The starting design is a 120-residue nanobody set against the intracellular proteinase inhibitor BsuPI domain-containing protein from Paenibacillaceae. All structures and changes in binding described here are computed predictions, not experimental observations.

Target: MKYAFILILVFTVACTQTNRVPKEEDFVVTVKAVDESLKSNEGIEIVAGLVNKSKNNIKILHGSPLIHVQIYDEQNKPLISIFAIDQIGIYHNIQPDEFYNADIKSFNGGKRMIKVEKPGKYTLVATASFSIELSGKERKDFKVLSEPVEIIVE

Starting nanobody: EVQLVESGGGLVQAGGSLRLSCAASGFTFSSGQMTWYRQAPGKEREWVAAILSGGATFYADSVKGRFTISRDNSKNTVYLQMNSLKPEDTAVYYCNVKLKRGSSTIRSYWGQGTQVTVSS

This is the structural model for those sequences.
């Protein structure tokens, strides 16, 4: 009888928590160059991913790619990039603190690669685009931007 | 030595405005990426707004349309104009500069921060 009371109280407290509608602040997008030494006219591997900073699993819906990485030169001119977004939906339950890098399956050799022609300082900015389905078949769209990341290419 | 000194924080009502300043010294001011970060109690530090050496500006999604980063090279100062403030903007705000050191290294330098408190 004594132990049954303790277990019931602990269980009922744990069962009262509910999920709220996710906000942009619940997510972080990161981007970085993988290699320590970066050279012009050679492939540069970029890793970008989406992180769930909330306490709850969040089911997201996205196309391919999930993340677009834009590159700016030292004069802040965007380097031209053309990509197609596959509109066939991908569902993923992103766990708290999970680093989700969905796009590795879409790239040759499983790696996101960029190439620049000239030595210099460049800036990477990543954007994740995805949706969350709400009750009643309502949907909330998200566009989450990474901090700009400078790289030096030799 | 690199020094960054934030000012302009304080207590403000929701919907109000503040302008933060970051006075910079010890480097070529125009050459650095200047970034505002913030840290709320119990949360990790997060980026807020950045201005690149070439003048391009970037904003975190939570502040886009409400905050404006700018710089004045004649005063070696970066600014954060914060409008339409919300209680969730309450945090210590930090100024940061990223500088090229050597041929391939970028280093971050931090100020000590200024408190912003937004009451409902």
């Amino acid at each position: 009888m004594k132990y049954a009371f303790i277990l019931i109280l602990v269980f009922t407290v744990a069962c009262t928590q509910t999920n709220r509608v996710p906000k942009e602040e619940d997510f972080v997008v990161t981007v970085k160059a993988v290699d320590e030494s970066l050279k012009s006219n050679e492939g540069i591997e970029i890793v970008a991913g989406l992180v769930n900073k909330s306490k709850n699993n969040i089911k997201i819906l996205h196309g391919s790619p999930l993340i677009h990485v834009q590159i700016y030169d030292e004069q802040n001119k965007p380097l031209i990039s053309i990509f197609a977004i596959d509109q066939i939906g991908i569902y993923h339950n992103i766990q708290p603190d999970e680093f989700y890098n969905a796009d590795i399956k879409s790239f040759n050799g499983g790696k996101r690669m960029i190439k620049v022609e000239k030595p210099g300082k460049y800036t990477l900015v990543a954007t994740a685009s995805f949706s969350i389905e709400l009750s009643g078949k309502e949907r909330k769209d998200f566009k989450v931007l990474s901090e700009p990341v400078e790289i030096i290419v030799e | 030595e690199v020094q960054l000194v934030e000012s302009g924080g304080g207590l403000v009502q929701a919907g109000g405005s503040l302008r933060l300043s970051c006075a910079a010294s010890g480097f070529t001011f125009s050459s650095g990426q200047m970034t505002w970060y913030r840290q709320a109690p119990g949360k990790e530090r997060e980026w807020v707004a950045a201005i690149l050496s070439g003048g391009a500006t970037f904003y975190a999604d939570s502040v886009k349309g409400r905050f404006t980063i700018s710089r004045d090279n004649s005063k070696n100062t970066v600014y954060l104009q914060m409008n339409s403030l919300k209680p969730e903007d309450t945090a210590v705000y930090y100024c940061n500069v990223k500088l090229k050191r050597g041929s391939s290294t970028i280093r971050s330098y931090w100020g000590q921060g200024t408190q912003v408190t937004v009451s409902s």

Numbering runs sequentially along each chain, without an antibody scheme. The nanobody sits across the target's stretch from Leu145 to Ile152, using its framework and all three binding loops, or CDRs. Its Trp47, Ala50, Leu52 and Phe58 gather around target Pro148, and Gln33 hydrogen-bonds to that proline's backbone. Binder Tyr37 and Lys98 meet target Glu147 with a hydrogen bond and a salt bridge. On one side CDR2 reaches target Tyr72 and Asn76; on the other, CDR3 lies along target Glu150, Ile151 and Ile152. Each variant is compared with its parent, the best design up to that point.

Changing Gly55 to Tyr in CDR2 is expected to reduce affinity sharply. The glycine only grazes target Asn76, and with tyrosine there the nanobody has no reliable pose. Glycine permits backbone angles that other residues resist, so the loop may need that freedom or lack room for a ring.

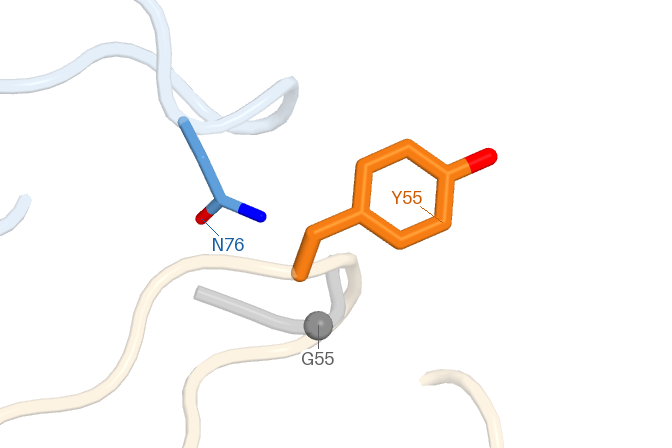
Gly55 to Tyr beside target Asn76, with the old side chain gray, the new one orange and target residues blue in these close-ups. Here and below, any dashes link polar atoms that lie close in one sampled model; the text counts only contacts that most of the models share.

With Thr35 to Ser, Ala50 to Pro and Tyr59 to Pro, the modelled interface deteriorates severely. Ala50 rests against target Pro148 in the parent, while Thr35 and Tyr59 only brush target Glu147 and Leu145. No dependable pose remains. Proline restricts the backbone and removes a hydrogen-bond donor, so either new proline could distort the strands supporting CDR2.

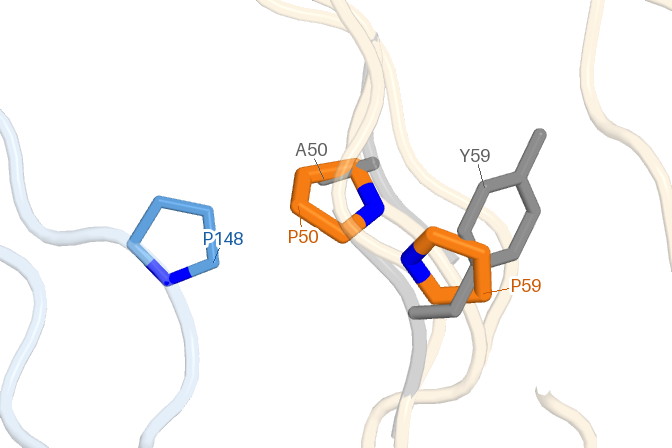
Ala50 to Pro and Tyr59 to Pro near target Pro148, overlaid on the parent's pose.

In CDR3, Thr105 to Val with Ile106 to Val is expected to reduce affinity. Ile106 spans target Glu150, Ile151 and Ile152, whereas valine, one carbon smaller, keeps only Ile152. Position 105 loses its faint touch on that residue too. A new hydrogen bond from binder Ser104 to the backbone of target Glu36 apparently does not make up for the lost packing.

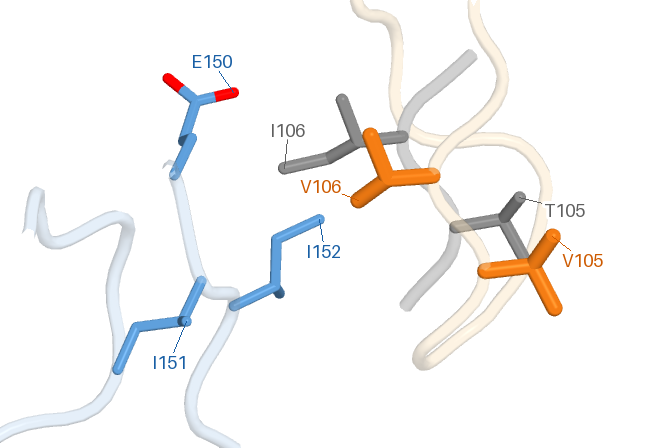
Ile106 to Val and Thr105 to Val near target Glu150, Ile151 and Ile152.

Pairing Ala56 to Gly with Ile106 to Tyr leaves predicted affinity about level. Gly56 nearly lets go of target Asn76, and Tyr106 trades broad packing for a hydrogen bond to the backbone of target Glu150. Binder Ser53 gains hydrogen bonds to target Lys121 and Glu150, while binder Ser31, Leu52 and Asp61 each lose a contact. Gains and losses seem to cancel, and the parent stays.

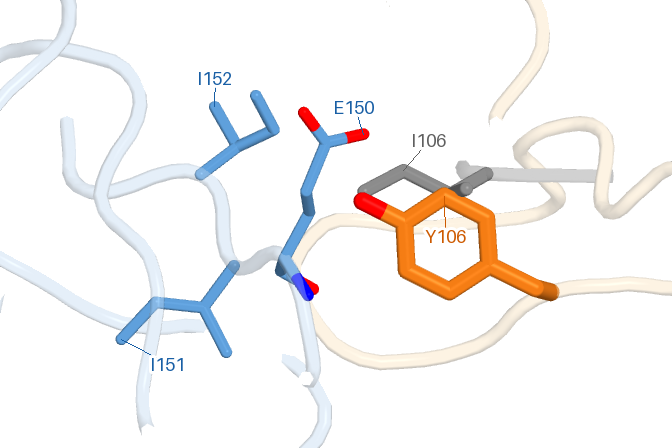
Ile106 to Tyr against target Glu150, Ile151 and Ile152.

Ala50 to Asp, on its own, is expected to reduce affinity greatly. The alanine's methyl group lies against target Pro148, and the aspartate variant finds no convincing pose. A carboxylate here would probably be stripped of water in a tight, nonpolar spot, with the like charge of target Glu147 nearby.

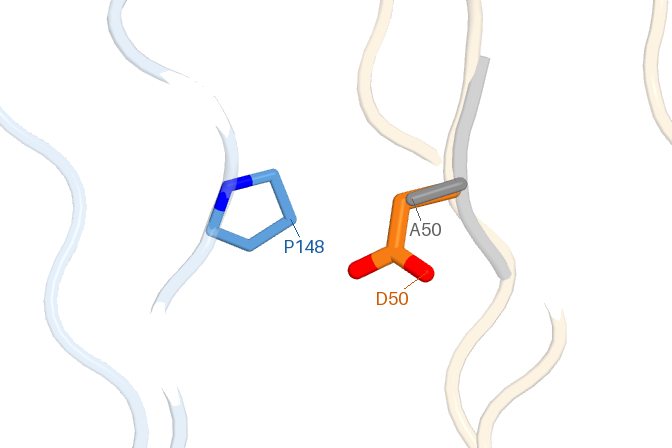
Ala50 to Asp at target Pro148, overlaid on the parent's pose.

The next variant combines Gln33 to Met, Leu52 to Tyr and Tyr59 to Gln, and the modelled interface deteriorates badly. Its pose is too uncertain to read contacts from. In the parent, Leu52 fits among target Asn76, Thr123 and Pro148, where a tyrosine could be too bulky. Gln33 also gives up its hydrogen-bonding amide, however, and the three effects cannot be separated here.

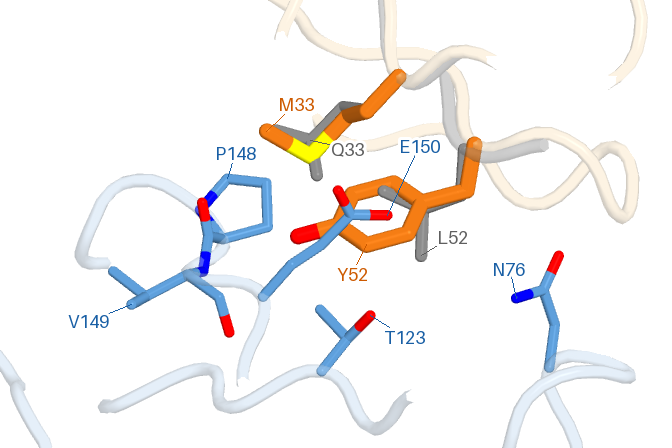
Leu52 to Tyr and Gln33 to Met near target Asn76, Thr123, Pro148 and Glu150, overlaid on the parent's pose.

Lys100 to Leu together with Ile106 to Leu is expected to reduce affinity. Leu100 still lies against target Ile152, but Leu106 loses target Ile151 while keeping Glu150 and Ile152. Isoleucine's branching may fit this strand better, or removing a positive charge beside an acidic stretch of the target may be the cost.

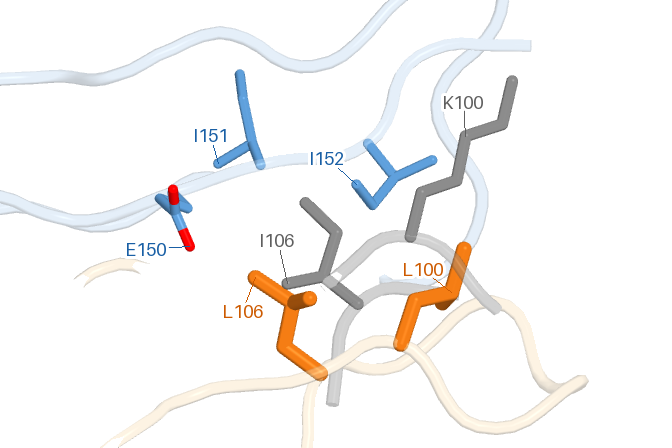
Ile106 to Leu and Lys100 to Leu along target Glu150, Ile151 and Ile152.

With Phe29 to Val in CDR1, the modelled interface improves, and this variant becomes the parent. Neither side chain makes a lasting contact with the target, so contacts do not explain the gain. Position 29 usually faces into a nanobody's fold, and a smaller residue might let the loop settle differently.

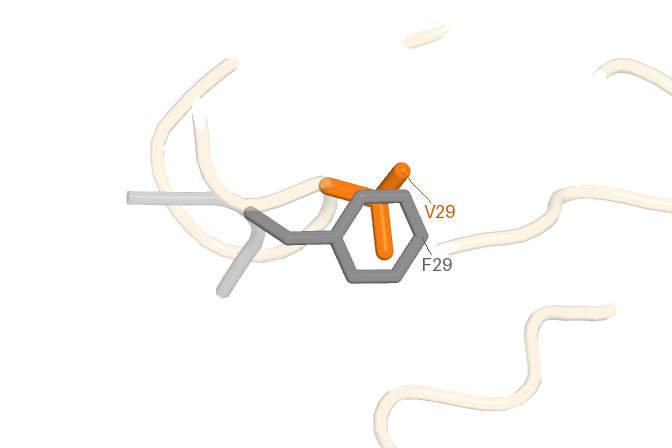
Phe29 to Val, with no target residue close enough to draw.

Arg107 to Lys makes no appreciable difference to predicted affinity. Both CDR3 side chains are positively charged and neither engages the target steadily, so the arginine stays.

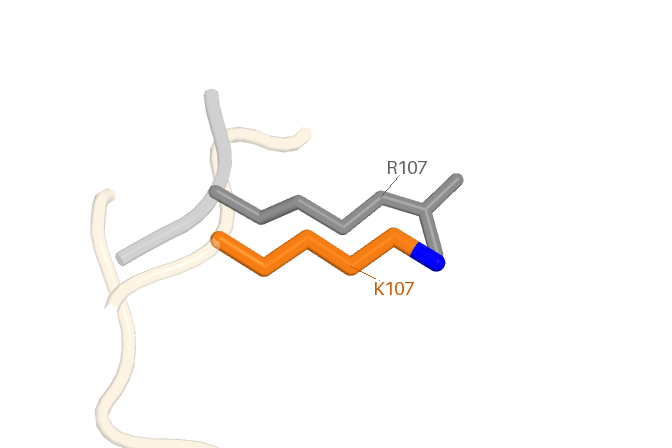
Arg107 to Lys, with no target residue near enough to show.

Gln33 to Met with Ala56 to Thr is expected to enhance affinity, and both changes are carried forward. Met33 gives up the hydrogen bond to the backbone of target Pro148 but packs against both Pro148 and Glu150. Thr56 stays against target Asn76, though without the backbone hydrogen bond that Ala56 makes in this parent. Binder Glu44 also loses its salt bridge to target Lys53, and binder Leu52 slips off Pro148. The flexible, nonpolar methionine may fit well enough to outweigh these losses, but threonine could share the credit. Evidently Met33 is tolerated, which points suspicion for the earlier triple change toward Tyr52 or Gln59.

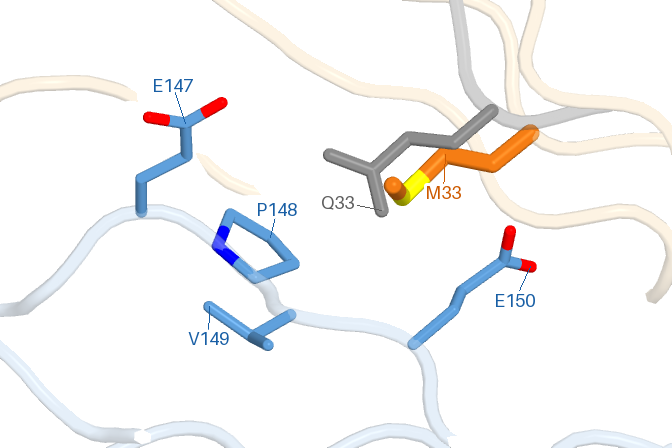
Gln33 to Met beside target Glu147, Pro148, Val149 and Glu150.

When Met33 to Phe, Lys100 to Phe and Ser103 to Tyr come together, the modelled interface deteriorates drastically. No trustworthy pose survives. Met33 and Lys100 can bend to lie against target Pro148 and Ile152 respectively, and Ser103 only skims target Ile152 and Glu154. Three rigid rings may overcrowd this surface, though none is tested alone.

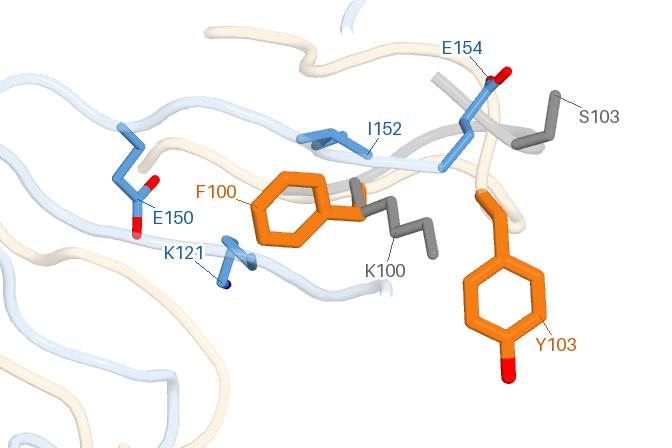
Ser103 to Tyr and Lys100 to Phe near target Lys121, Glu150, Ile152 and Glu154, overlaid on the parent's pose.

Thr56 to Leu, Arg101 to Glu and Thr105 to Met are together expected to enhance affinity, and all three pass into the new parent. Leu56 keeps the packing on target Asn76, restores the backbone hydrogen bond to it and reaches target Tyr72, whose ring suits a longer hydrophobic partner. Position 101 remains out of steady contact, and 105 still just brushes target Ile152. Leucine is therefore the likeliest contributor, although it is not isolated.

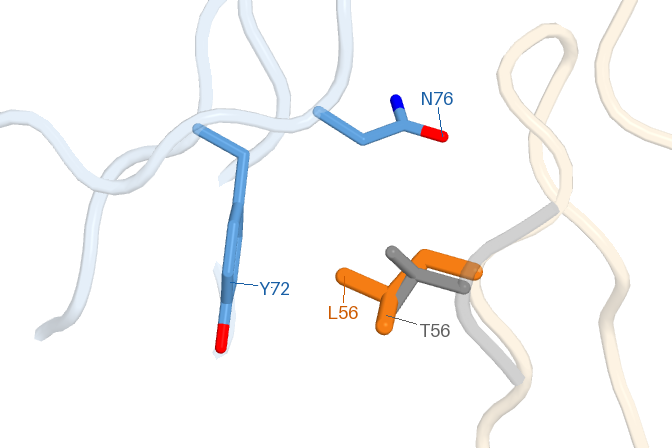
Thr56 to Leu against target Tyr72 and Asn76.

A large reduction in affinity is expected from Phe58 to Pro with Ile106 to Val. Phe58 covers a hydrophobic patch of target Tyr72, Val125, Leu145 and Pro148, and the variant has no settled pose. Proline cannot cover that area and may disturb the strand, while valine again trims the side chain that spans target Glu150 to Ile152.

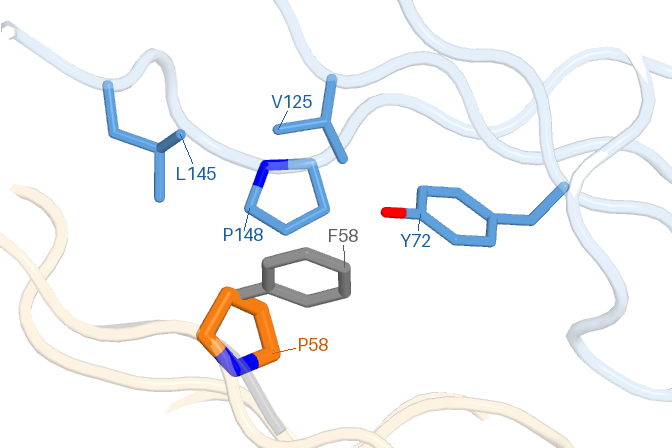
Phe58 to Pro among target Tyr72, Val125, Leu145 and Pro148, overlaid on the parent's pose.

The modelled interface deteriorates heavily with Leu52 to His, Gly54 to Thr and Ile106 to Lys. No pose can be assigned with confidence. Two hydrophobic packing residues become polar or charged, and Gly54, whose backbone hydrogen-bonds to target Asn76, acquires a branched side chain that could strain the turn. Any of these might be responsible.

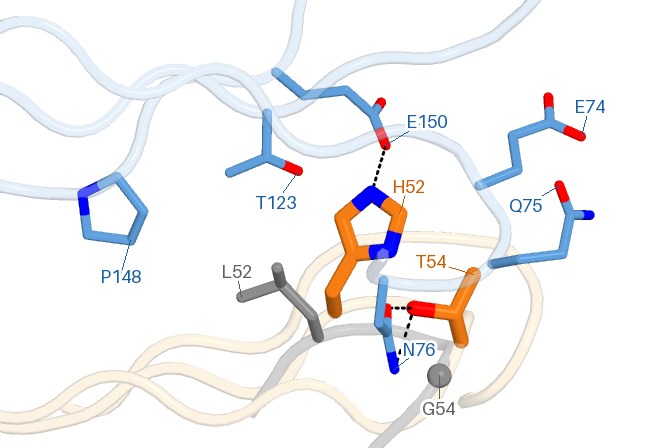
Leu52 to His and Gly54 to Thr near target Glu74, Asn76, Thr123 and Pro148.

Predicted affinity is essentially unchanged by Ser53 to Thr. Serine lightly touches target Glu74 and Asn76, and threonine adds only an equally faint touch on target Lys121. There seems to be room for a methyl group but little to gain, and the change is not kept.

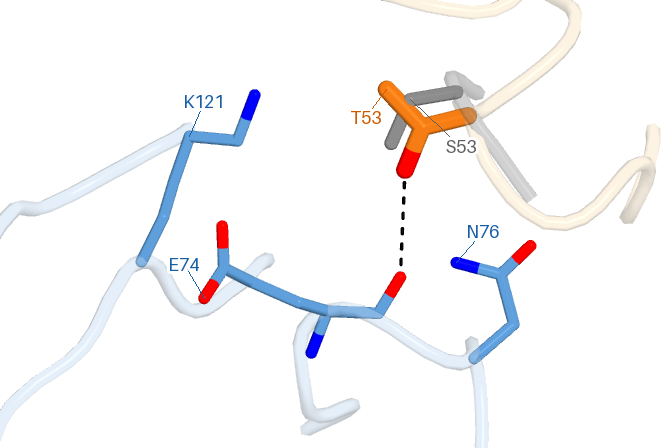
Ser53 to Thr near target Glu74, Asn76 and Lys121.

Leu52 to His, Gly54 to His and Lys100 to Trp are expected to reduce affinity steeply. The model cannot place this variant reliably. Rings now occupy the leucine's niche by target Thr123 and Pro148, the turn at target Asn76 and the lysine's place on target Ile152. Crowding is plausible, though positions 52 and 54 are never changed singly.

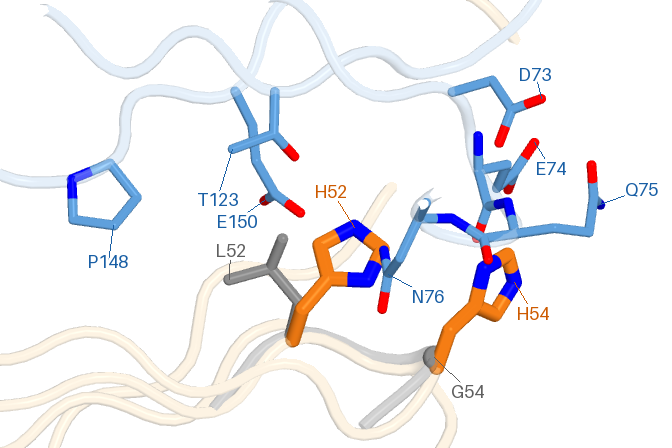
Leu52 to His and Gly54 to His near target Glu74, Asn76, Thr123 and Pro148, overlaid on the parent's pose.

With Ile106 to Tyr, this time alone, the modelled interface deteriorates markedly. Tyrosine keeps target Ile152 but loses Glu150 and Ile151, and a backbone hydrogen bond from binder Ser31 to target Lys121 does not compensate. The ring appears to fit this strand less well than isoleucine. Its earlier neutral showing, in a different parent and alongside Gly56, may have depended on the extra hydrogen bonds formed there.

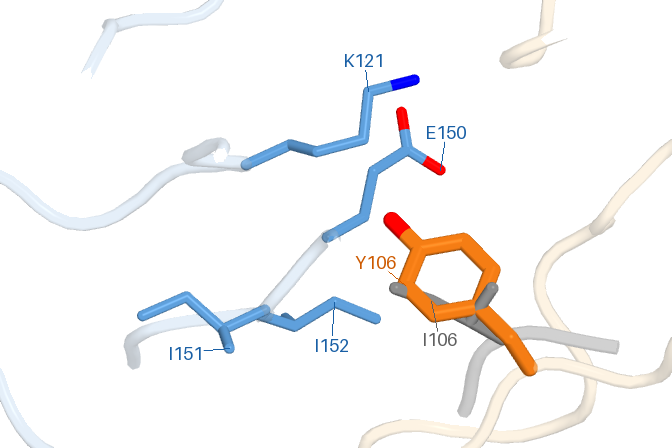
Ile106 to Tyr near target Lys121, Glu150, Ile151 and Ile152.

Ser104 to Leu with Met105 to Val leaves the modelled interface about as good as before. Leu104 now rests on target Glu154, and Val105 grazes target Ile152 much as methionine does. Hydrophobic contact with a charged residue at the chain's end probably offers little, and the parent is retained.

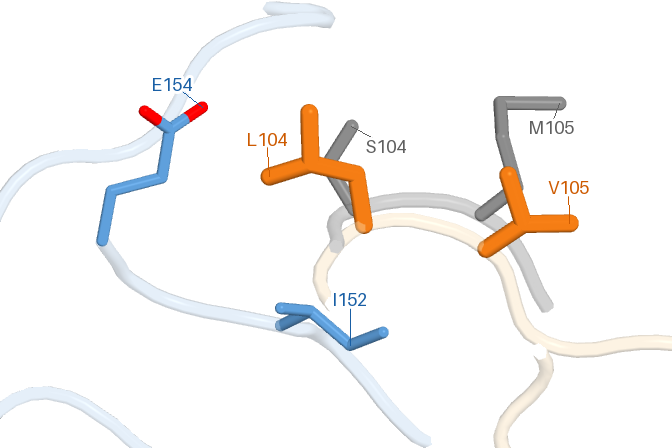
Ser104 to Leu and Met105 to Val near target Ile152 and Glu154.

The best design overall carries Phe29 to Val, Gln33 to Met, Ala56 to Leu, Arg101 to Glu and Thr105 to Met. Its interface is confidently modelled, and its predicted affinity is far better than that of the starting nanobody.

Final nanobody: EVQLVESGGGLVQAGGSLRLSCAASGFTVSSGMMTWYRQAPGKEREWVAAILSGGLTFYADSVKGRFTISRDNSKNTVYLQMNSLKPEDTAVYYCNVKLKEGSSMIRSYWGQGTQVTVSS

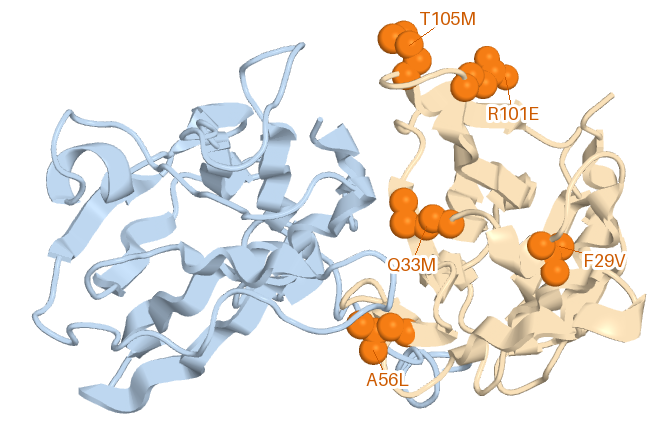
The whole final complex, with the target pale blue, the binder pale orange and side chains that differ from the start as orange spheres.

For this target, the predictions favor a close, nonpolar fit around its Pro148: binder Trp47, a small Ala50, Leu52, a flexible Met33 and an aromatic Phe58 that extends to target Tyr72 and Val125. Target Asn76 is met by backbone hydrogen bonds from binder Gly54, Gly55 and Leu56, with the leucine also reaching Tyr72. Binder Tyr37 and Asp61 keep hydrogen bonds to target Glu147 and the Leu145 backbone. The target strand from Glu150 to Ile152 is best served by binder Ile106, with Lys100 alongside. Val29 helps without touching the target, while binder positions 53, 104, 105 and 107 tolerate the substitutions tried.

The predictions disfavor a charge at binder position 50, bulk at 55 and tyrosine in place of Ile106. On the weaker evidence of combined changes, they also argue against prolines in the strands flanking CDR2, rings at 52 or 100, side chains at 54, and valine or leucine at 106.